A leucine on a loop of cytochrome c from a Saprospiraceae bacterium sat at the centre of this site, surrounded by side chains of the starting nanobody. Every structure and binding outcome here was predicted from modelled complexes, and none was measured.

Target sequence (possibly one domain of the protein): MNKILSFIIVLSLLNSCNYVNYQQGQDLYKTNCATCHMPDGSGVNELYPSLNNLDQNSFNLSEMPCIIRNGLGNELSLIQMSGLEHLSEVEINNIVNYVLNDMNNLSLEFTIQQTEETLKDCSE

Starting nanobody: QVQLQESGGGLVEAGGSLRLSCLGSGLISRIVVMGWFRQAPGKEREFVASIAIGSGATNYADSVKGRFTISRDNAKNTVYLQMSSLKPEDTAVYYCAGSNSLGNQVWGQGTQVTVSS

Here is the predicted structure of the unmutated complex.
Amino acid sequence: MNKILSFIIVLSLLNSCNYVNYQQGQDLYKTNCATCHMPDGSGVNELYPSLNNLDQNSFNLSEMPCIIRNGLGNELSLIQMSGLEHLSEVEINNIVNYVLNDMNNLSLEFTIQQTEETLKDCSE
Amino acid sequence: QVQLQESGGGLVEAGGSLRLSCLGSGLISRIVVMGWFRQAPGKEREFVASIAIGSGATNYADSVKGRFTISRDNAKNTVYLQMSSLKPEDTAVYYCAGSNSLGNQVWGQGTQVTVSS
Repeated sequence: MNKILSFIIVLSLLNSCNYVNYQQGQDLYKTNCATCHMPDGSGVNELYPSLNNLDQNSFNLSEMPCIIRNGLGNELSLIQMSGLEHLSEVEINNIVNYVLNDMNNLSLEFTIQQTEETLKDCSE
Repeated sequence: QVQLQESGGGLVEAGGSLRLSCLGSGLISRIVVMGWFRQAPGKEREFVASIAIGSGATNYADSVKGRFTISRDNAKNTVYLQMSSLKPEDTAVYYCAGSNSLGNQVWGQGTQVTVSS
């Protein structure tokens, strides 16, 4: 009996891990983003705009890795954000995919290679 | 595509009032913040005021605090700038701007405000 119960518990854990594509991105979002943008991406006023209302026609979705790394905006921008330069390319990729595909259901999966290439081409 | 159209500019005497309007059209539902900038002759364009479309939270440049009020009418996709106690230094082209949550920003064509002494 104890061996059968242990086997069932292990199978359940393996199934959970294998089916959550965006769990690492969600955890990174909670740690690095949710304080300002809220856990559900709803935002707070003009300083921390909503991230849960993006669609496929939103401009510059492919620039999200650069926005995370370098921040956003200048003196002529309504929205400004400090960069998170401490995040690795893999961490940024995980956040991007969580926001676009879990939070917004856009089916715009970024590969690690696409994120790395984007980060090499960020404007100063 | 989002388009913004300003109106309400004109000539006004110092101490007077003027209300600017900015009408948004097109894919306006993606815009999460709108605001006003201005550019005086020979100067850089500068921030004036902004309003978050959802929450209604506002922000103002120090030079206009207490004199200008930004407001919105979401049903009309319109943002207003009520300008009071106008000074000659407020003379500028006023530009409406709107941004989505990723910082993609569009500009209106601008409307002239001239404050005479």

Numbering is sequential along each chain, not an antibody scheme. Residues belong to the nanobody unless marked as the target's. Each mutant was built on and compared with the working design, the best so far.

## Mutant 1

Val32→Phe with Ala97→Tyr was predicted to destabilize the complex severely. Val32 in CDR1 had only grazed the target, while Ala97 in CDR3 lay against target Leu78. Tyrosine may have crowded that leucine, but without a reliable pose neither mutation could be blamed.

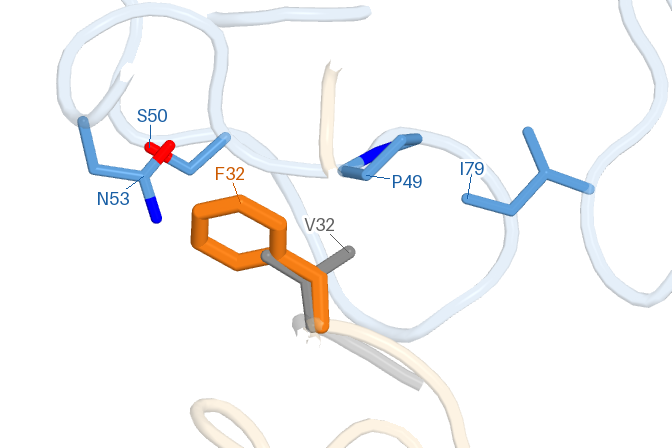
Val32→Phe overlaid on the earlier pose near target Pro49, Ser50, Asn53 and Ile79, with the old side chain gray, the new one orange and target residues blue. The close-ups each come from a single predicted structure, whose polar contacts are dashed; the text follows the consensus of the predictions, so the two can differ.

## Mutant 2

Ala52→Gln with Gln105→Thr ranked worse and gave no dependable pose. Ala52 in CDR2 had rested on target Asn45 and Glu46. Gln105 in CDR3 had hydrogen-bonded to the backbone of target Leu76 and Leu78, which the shorter threonine might not reach.

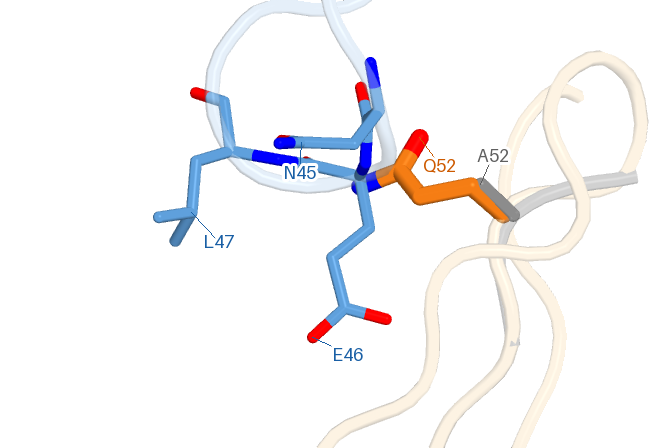
Ala52→Gln overlaid on the earlier pose beside target Asn45, Glu46 and Leu47.

## Mutant 3

With Gly35→Val and Asn104→His, the modelled interface deteriorated sharply. Gly35 in CDR1 had skimmed target Leu78, and Asn104 in CDR3 had contacted target Phe59 and Asn60. Valine may have needed room that glycine left free, though the mutant's placement was too uncertain to tell.

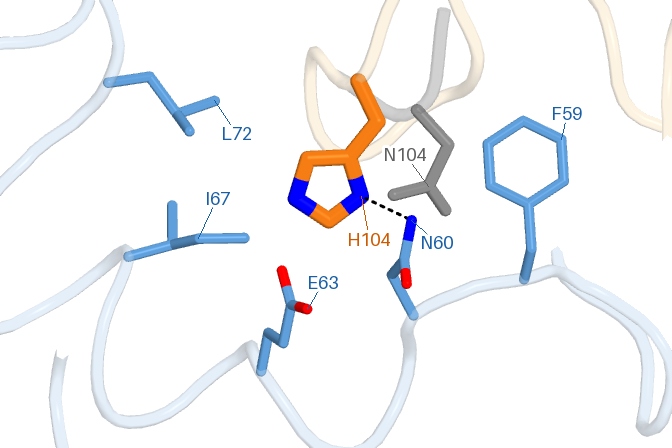
Asn104→His with target Phe59, Asn60, Glu63, Ile67 and Leu72.

## Mutant 4

Ser101→Leu and Leu102→Phe, both in CDR3, left the ranking essentially unchanged. Leu101 exchanged a hydrogen bond to the backbone of target Ser50 for packing against target Pro49 and Leu54. Phe102 kept contact with target Leu61, Met64 and Ile67 and added target Phe59. Arg30 in CDR1 traded its salt bridge with target Asp55 for a hydrogen bond to the backbone of target Asn57. Gains and losses may have cancelled.

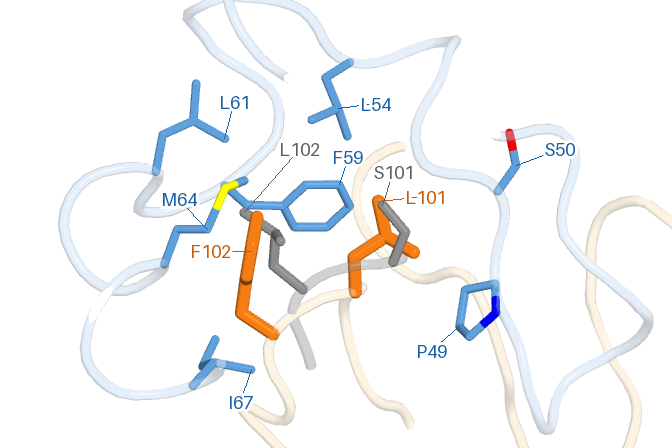
Ser101→Leu and Leu102→Phe among target Pro49, Ser50, Leu54, Phe59, Leu61, Met64 and Ile67.

## Mutant 5

Ile51→Tyr in CDR2 with Asn100→Ile in CDR3 ranked about level. Both original residues had been marginal, and neither replacement touched the target consistently. The pose shifted, letting Gly54 and Ser55 hydrogen-bond to target Glu46, while Arg30 lost target Asp55 and Leu102 lost target Leu61.

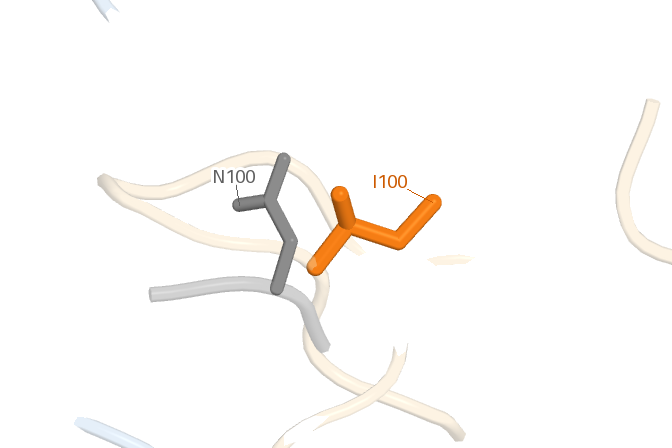
Asn100→Ile, with the old binder overlaid on the new pose and no target residue near enough to draw.

## Mutant 6

Asn59→Glu with Gln105→Ile was predicted to destabilize the complex, and no trustworthy pose emerged. Asn59 in CDR2 had brushed target Glu46, so glutamate could have brought like charges together. Isoleucine's side chain also could not make Gln105's hydrogen bonds.

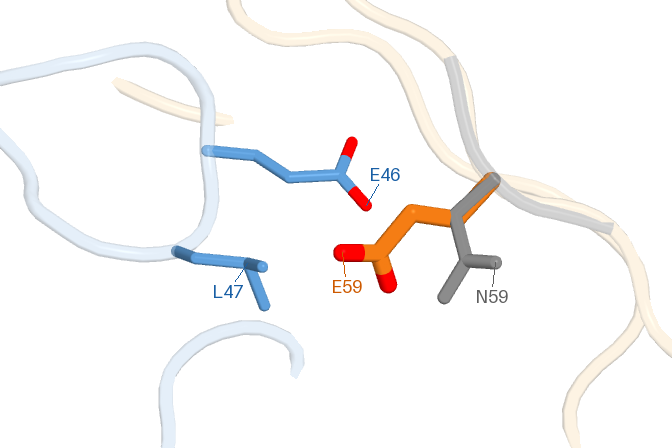
Asn59→Glu overlaid on the earlier pose near target Glu46 and Leu47.

## Mutant 7

Asn59→Ser with Ser99→Pro ranked far worse. Asn59 had been peripheral, whereas Ser99 in CDR3 had nestled against target Leu78 and Ile79. Proline restricts the backbone and may have distorted the loop, but the model offered no firm pose to check.

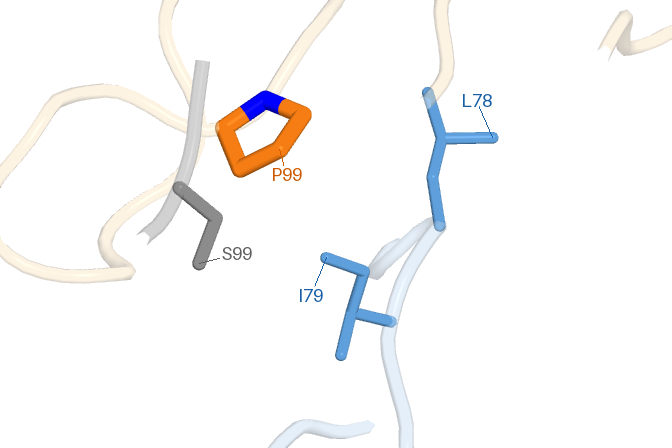
Ser99→Pro beside target Leu78 and Ile79.

## Mutant 8

Leu102→Val made no appreciable difference to the modelled interface. Valine kept target Ile67, gave up target Leu61 and Met64, and picked up target Phe59, while Arg30 lost its salt bridge. This nonpolar patch apparently tolerated a smaller side chain. The starting nanobody remained the working design.

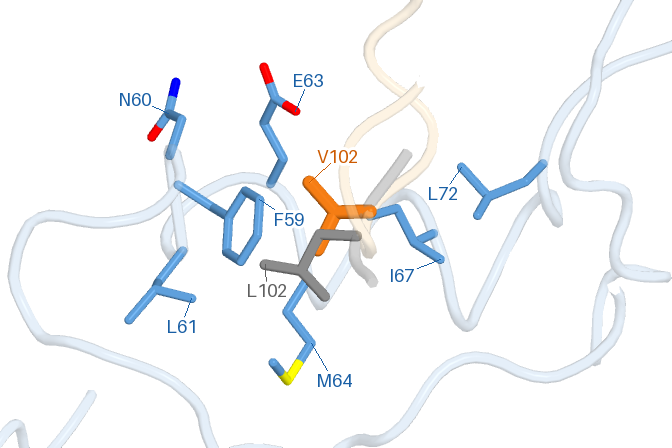
Leu102→Val with target Phe59, Asn60, Leu61, Glu63, Met64, Ile67 and Leu72.

## Mutant 9

Ser101→Met with Asn104→His was predicted to stabilize the complex and became the working design. Met101 gave up serine's hydrogen bond and lay against target Pro49 and Phe59, a nonpolar surface suited to its flexible side chain. His104 left target Phe59 and Asn60 to hydrogen-bond with target Glu63.

Contacts elsewhere changed as in mutant 5, including the new bonds to target Glu46, so those alone probably did not explain the gain. Neither mutation was tested singly, but His104's presence here cast suspicion on Val35 in mutant 3.

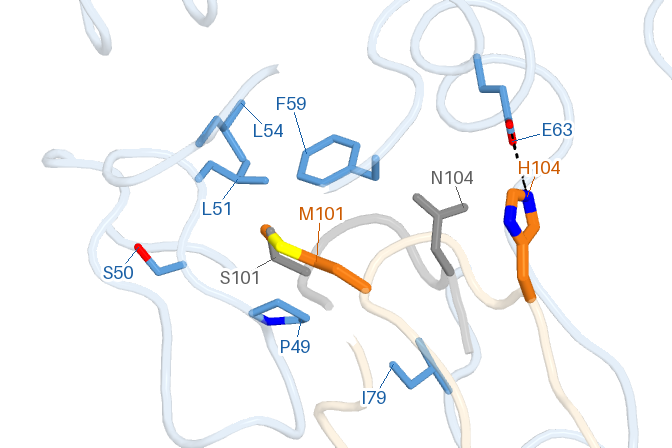
Ser101→Met and Asn104→His among target Pro49, Ser50, Leu51, Leu54, Phe59, Glu63 and Ile79.

## Mutant 10

Gly35→Ile with Ile53→Leu made the modelled interface deteriorate badly, leaving no credible pose. Gly35 had lightly touched target Leu78, as Ile53 in CDR2 had target Glu46. Another failure with a branched residue at position 35 suggested that space there was tight.

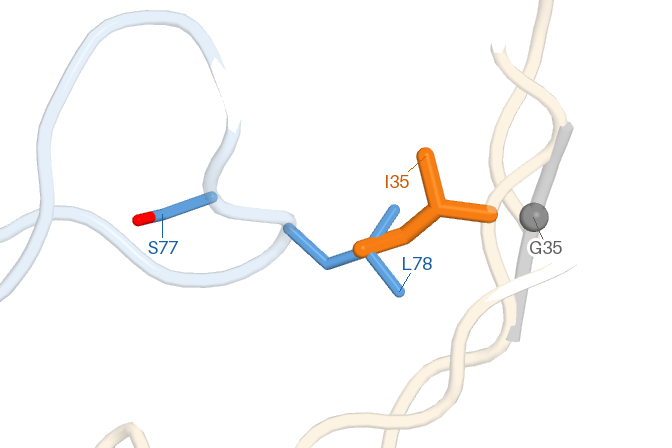
Gly35→Ile overlaid on the earlier pose next to target Ser77 and Leu78.

## Mutant 11

The modelled interface improved with Val32→Phe and Ala57→Ile, and both were carried forward. Phe32 kept valine's contact with target Glu46 and extended to target Pro49, whose ring suits an aromatic partner. In CDR2, Ile57 settled against target Asn45, which alanine had by then only grazed. Val33 gained contact with target Glu46, and Ser55 with target Asn45. Fuller packing plausibly helped, and in hindsight Tyr97 was the likelier problem in mutant 1.

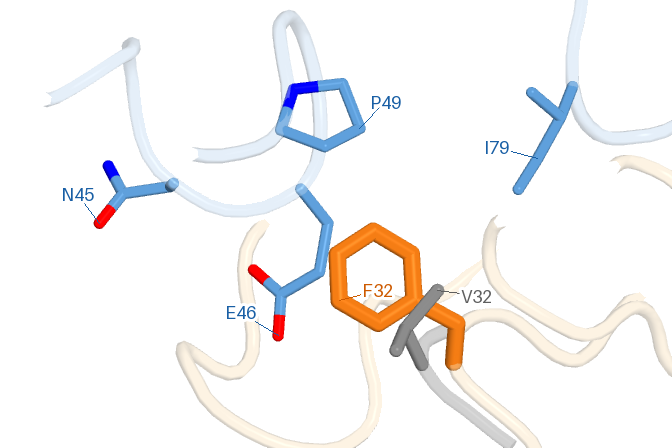
Val32→Phe with target Asn45, Glu46, Pro49 and Ile79.

## Mutant 12

Ala52→Gly ranked far better and joined the working design. Alanine had pressed against target Glu46, while glycine scarcely met it, so the contacts did not explain the gain. Removing the methyl group may have relieved crowding or freed the CDR2 backbone, consistent with the poor showing of the Gln52 mutant.

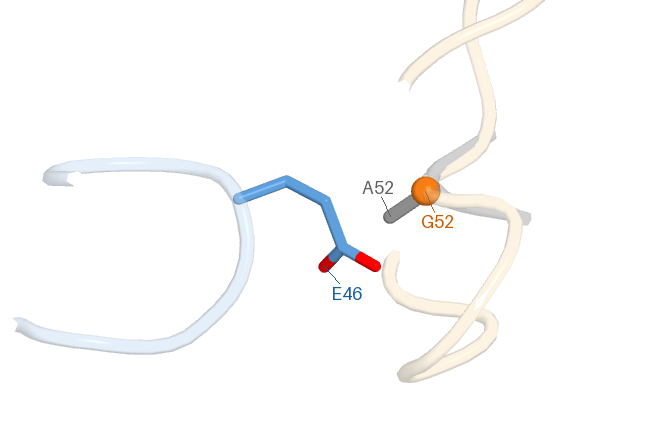
Ala52→Gly beside target Glu46.

## Mutant 13

Met34→Phe with Leu102→Phe ranked worse. Position 34 in CDR1 stayed at the fringe of target Leu78, and Phe102 met target Phe59 and Ile67 just as leucine had. Arg30 lost the hydrogen bond and packing it had by then formed with target Ser58, and Ala97 lost target Leu78. The added bulk may have unsettled neighbouring contacts.

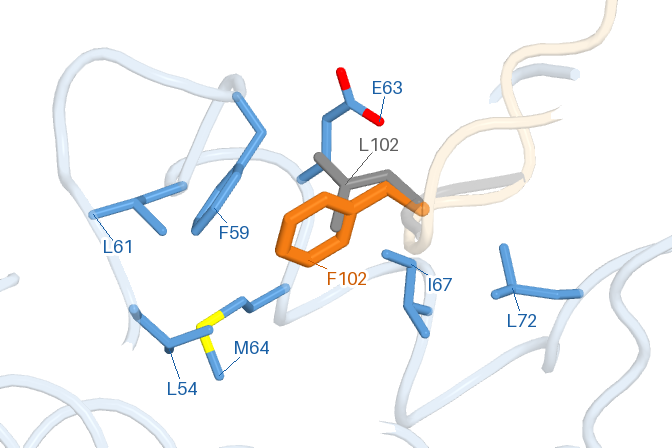
Leu102→Phe with target Leu54, Phe59, Leu61, Glu63, Met64, Ile67 and Leu72.

## Mutant 14

Asn100→Asp with Leu102→Phe was predicted to destabilize the complex. Asn100 had lain against target Phe59, but aspartate only brushed target Ile79. Phe102 added target Ser58, while Arg30 stopped packing there and Met101 lost target Phe59. A charge may have been unwelcome beside this nonpolar surface, although its effect was not isolated.

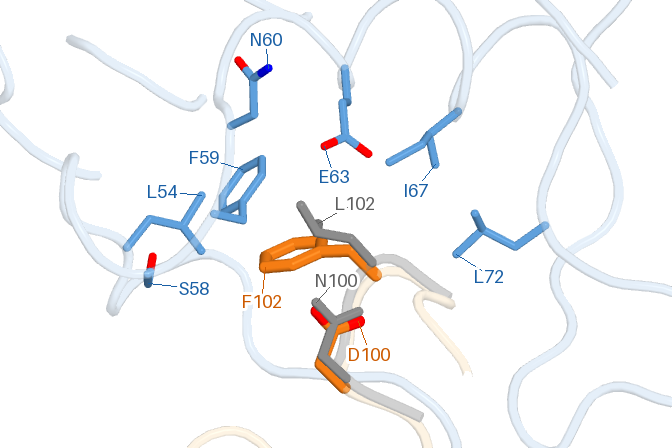
Asn100→Asp and Leu102→Phe among target Leu54, Ser58, Phe59, Asn60, Glu63, Ile67 and Leu72.

## Mutant 15

With Arg30→Lys and Ser50→Leu, the modelled interface deteriorated greatly. Lys30 replaced arginine's hydrogen bond to the backbone of target Ser58 with a salt bridge to target Asp55. Leu50 in CDR2 packed against target Leu76 and Leu78, where serine had barely reached the latter. Framework Phe37 and Arg45 gained target Glu75, and Ile57 gained target Leu47. However, Phe32 and Val33 lost target Ile79, and Phe37 lost target Leu78. Disrupted central packing probably outweighed the additions.

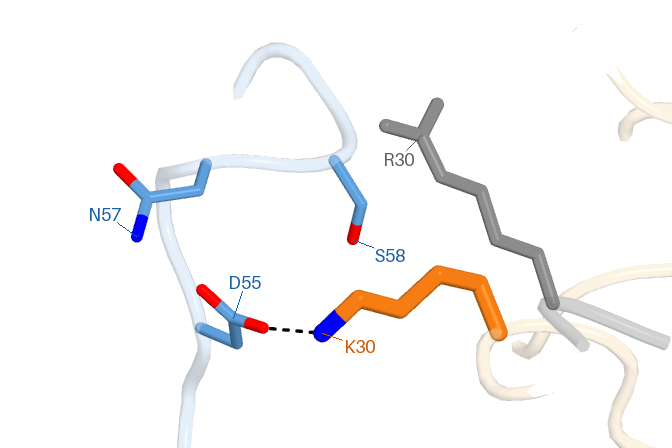
Arg30→Lys near target Asp55, Asn57 and Ser58.

## The final design

Mutant 12 was the best overall, carrying Val32→Phe, Ala52→Gly, Ala57→Ile, Ser101→Met and Asn104→His. It ranked far better than the start, with a confidently modelled interface.

Final sequence: QVQLQESGGGLVEAGGSLRLSCLGSGLISRIFVMGWFRQAPGKEREFVASIGIGSGITNYADSVKGRFTISRDNAKNTVYLQMSSLKPEDTAVYYCAGSNMLGHQVWGQGTQVTVSS

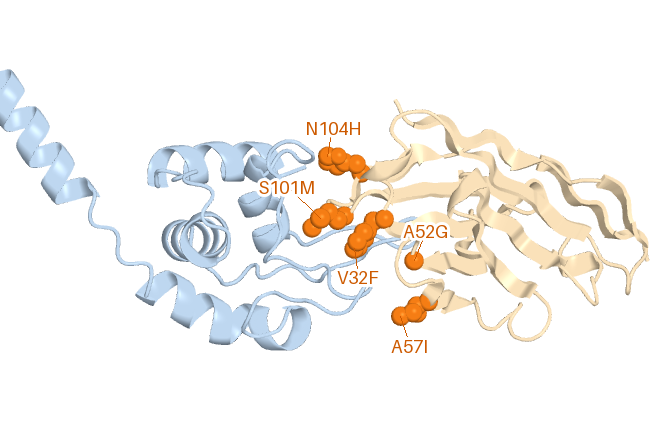
The final complex, with the target pale blue, the nanobody pale orange and side chains differing from the start as orange spheres.

## What the target wanted

The predictions favored an undisturbed hydrophobic centre. Val33, Phe37, Arg45, Ala97, Ser99 and Trp107 covered the target's Leu76, Leu78 and Ile79 between them, and Gln105 hydrogen-bonded to that loop's backbone. Around this, they favored aromatic Phe32 and nonpolar Met101 at target Pro49, aliphatic Leu102 at target Phe59 and Ile67, and hydrogen-bonding His104 at target Glu63. Arg30 held target Ser58. CDR2 did best with glycine at 52, Gly54 and Ser55 bonding to target Glu46, and the bulkier Ile57 against target Asn45.

The changes to avoid, all inferred from paired mutations, were added bulk at 34, 35, 50, 52 or 97, proline at 99, acidic residues at 59 or 100, and loss of Gln105. Phenylalanine at 102 never appeared in an improved mutant.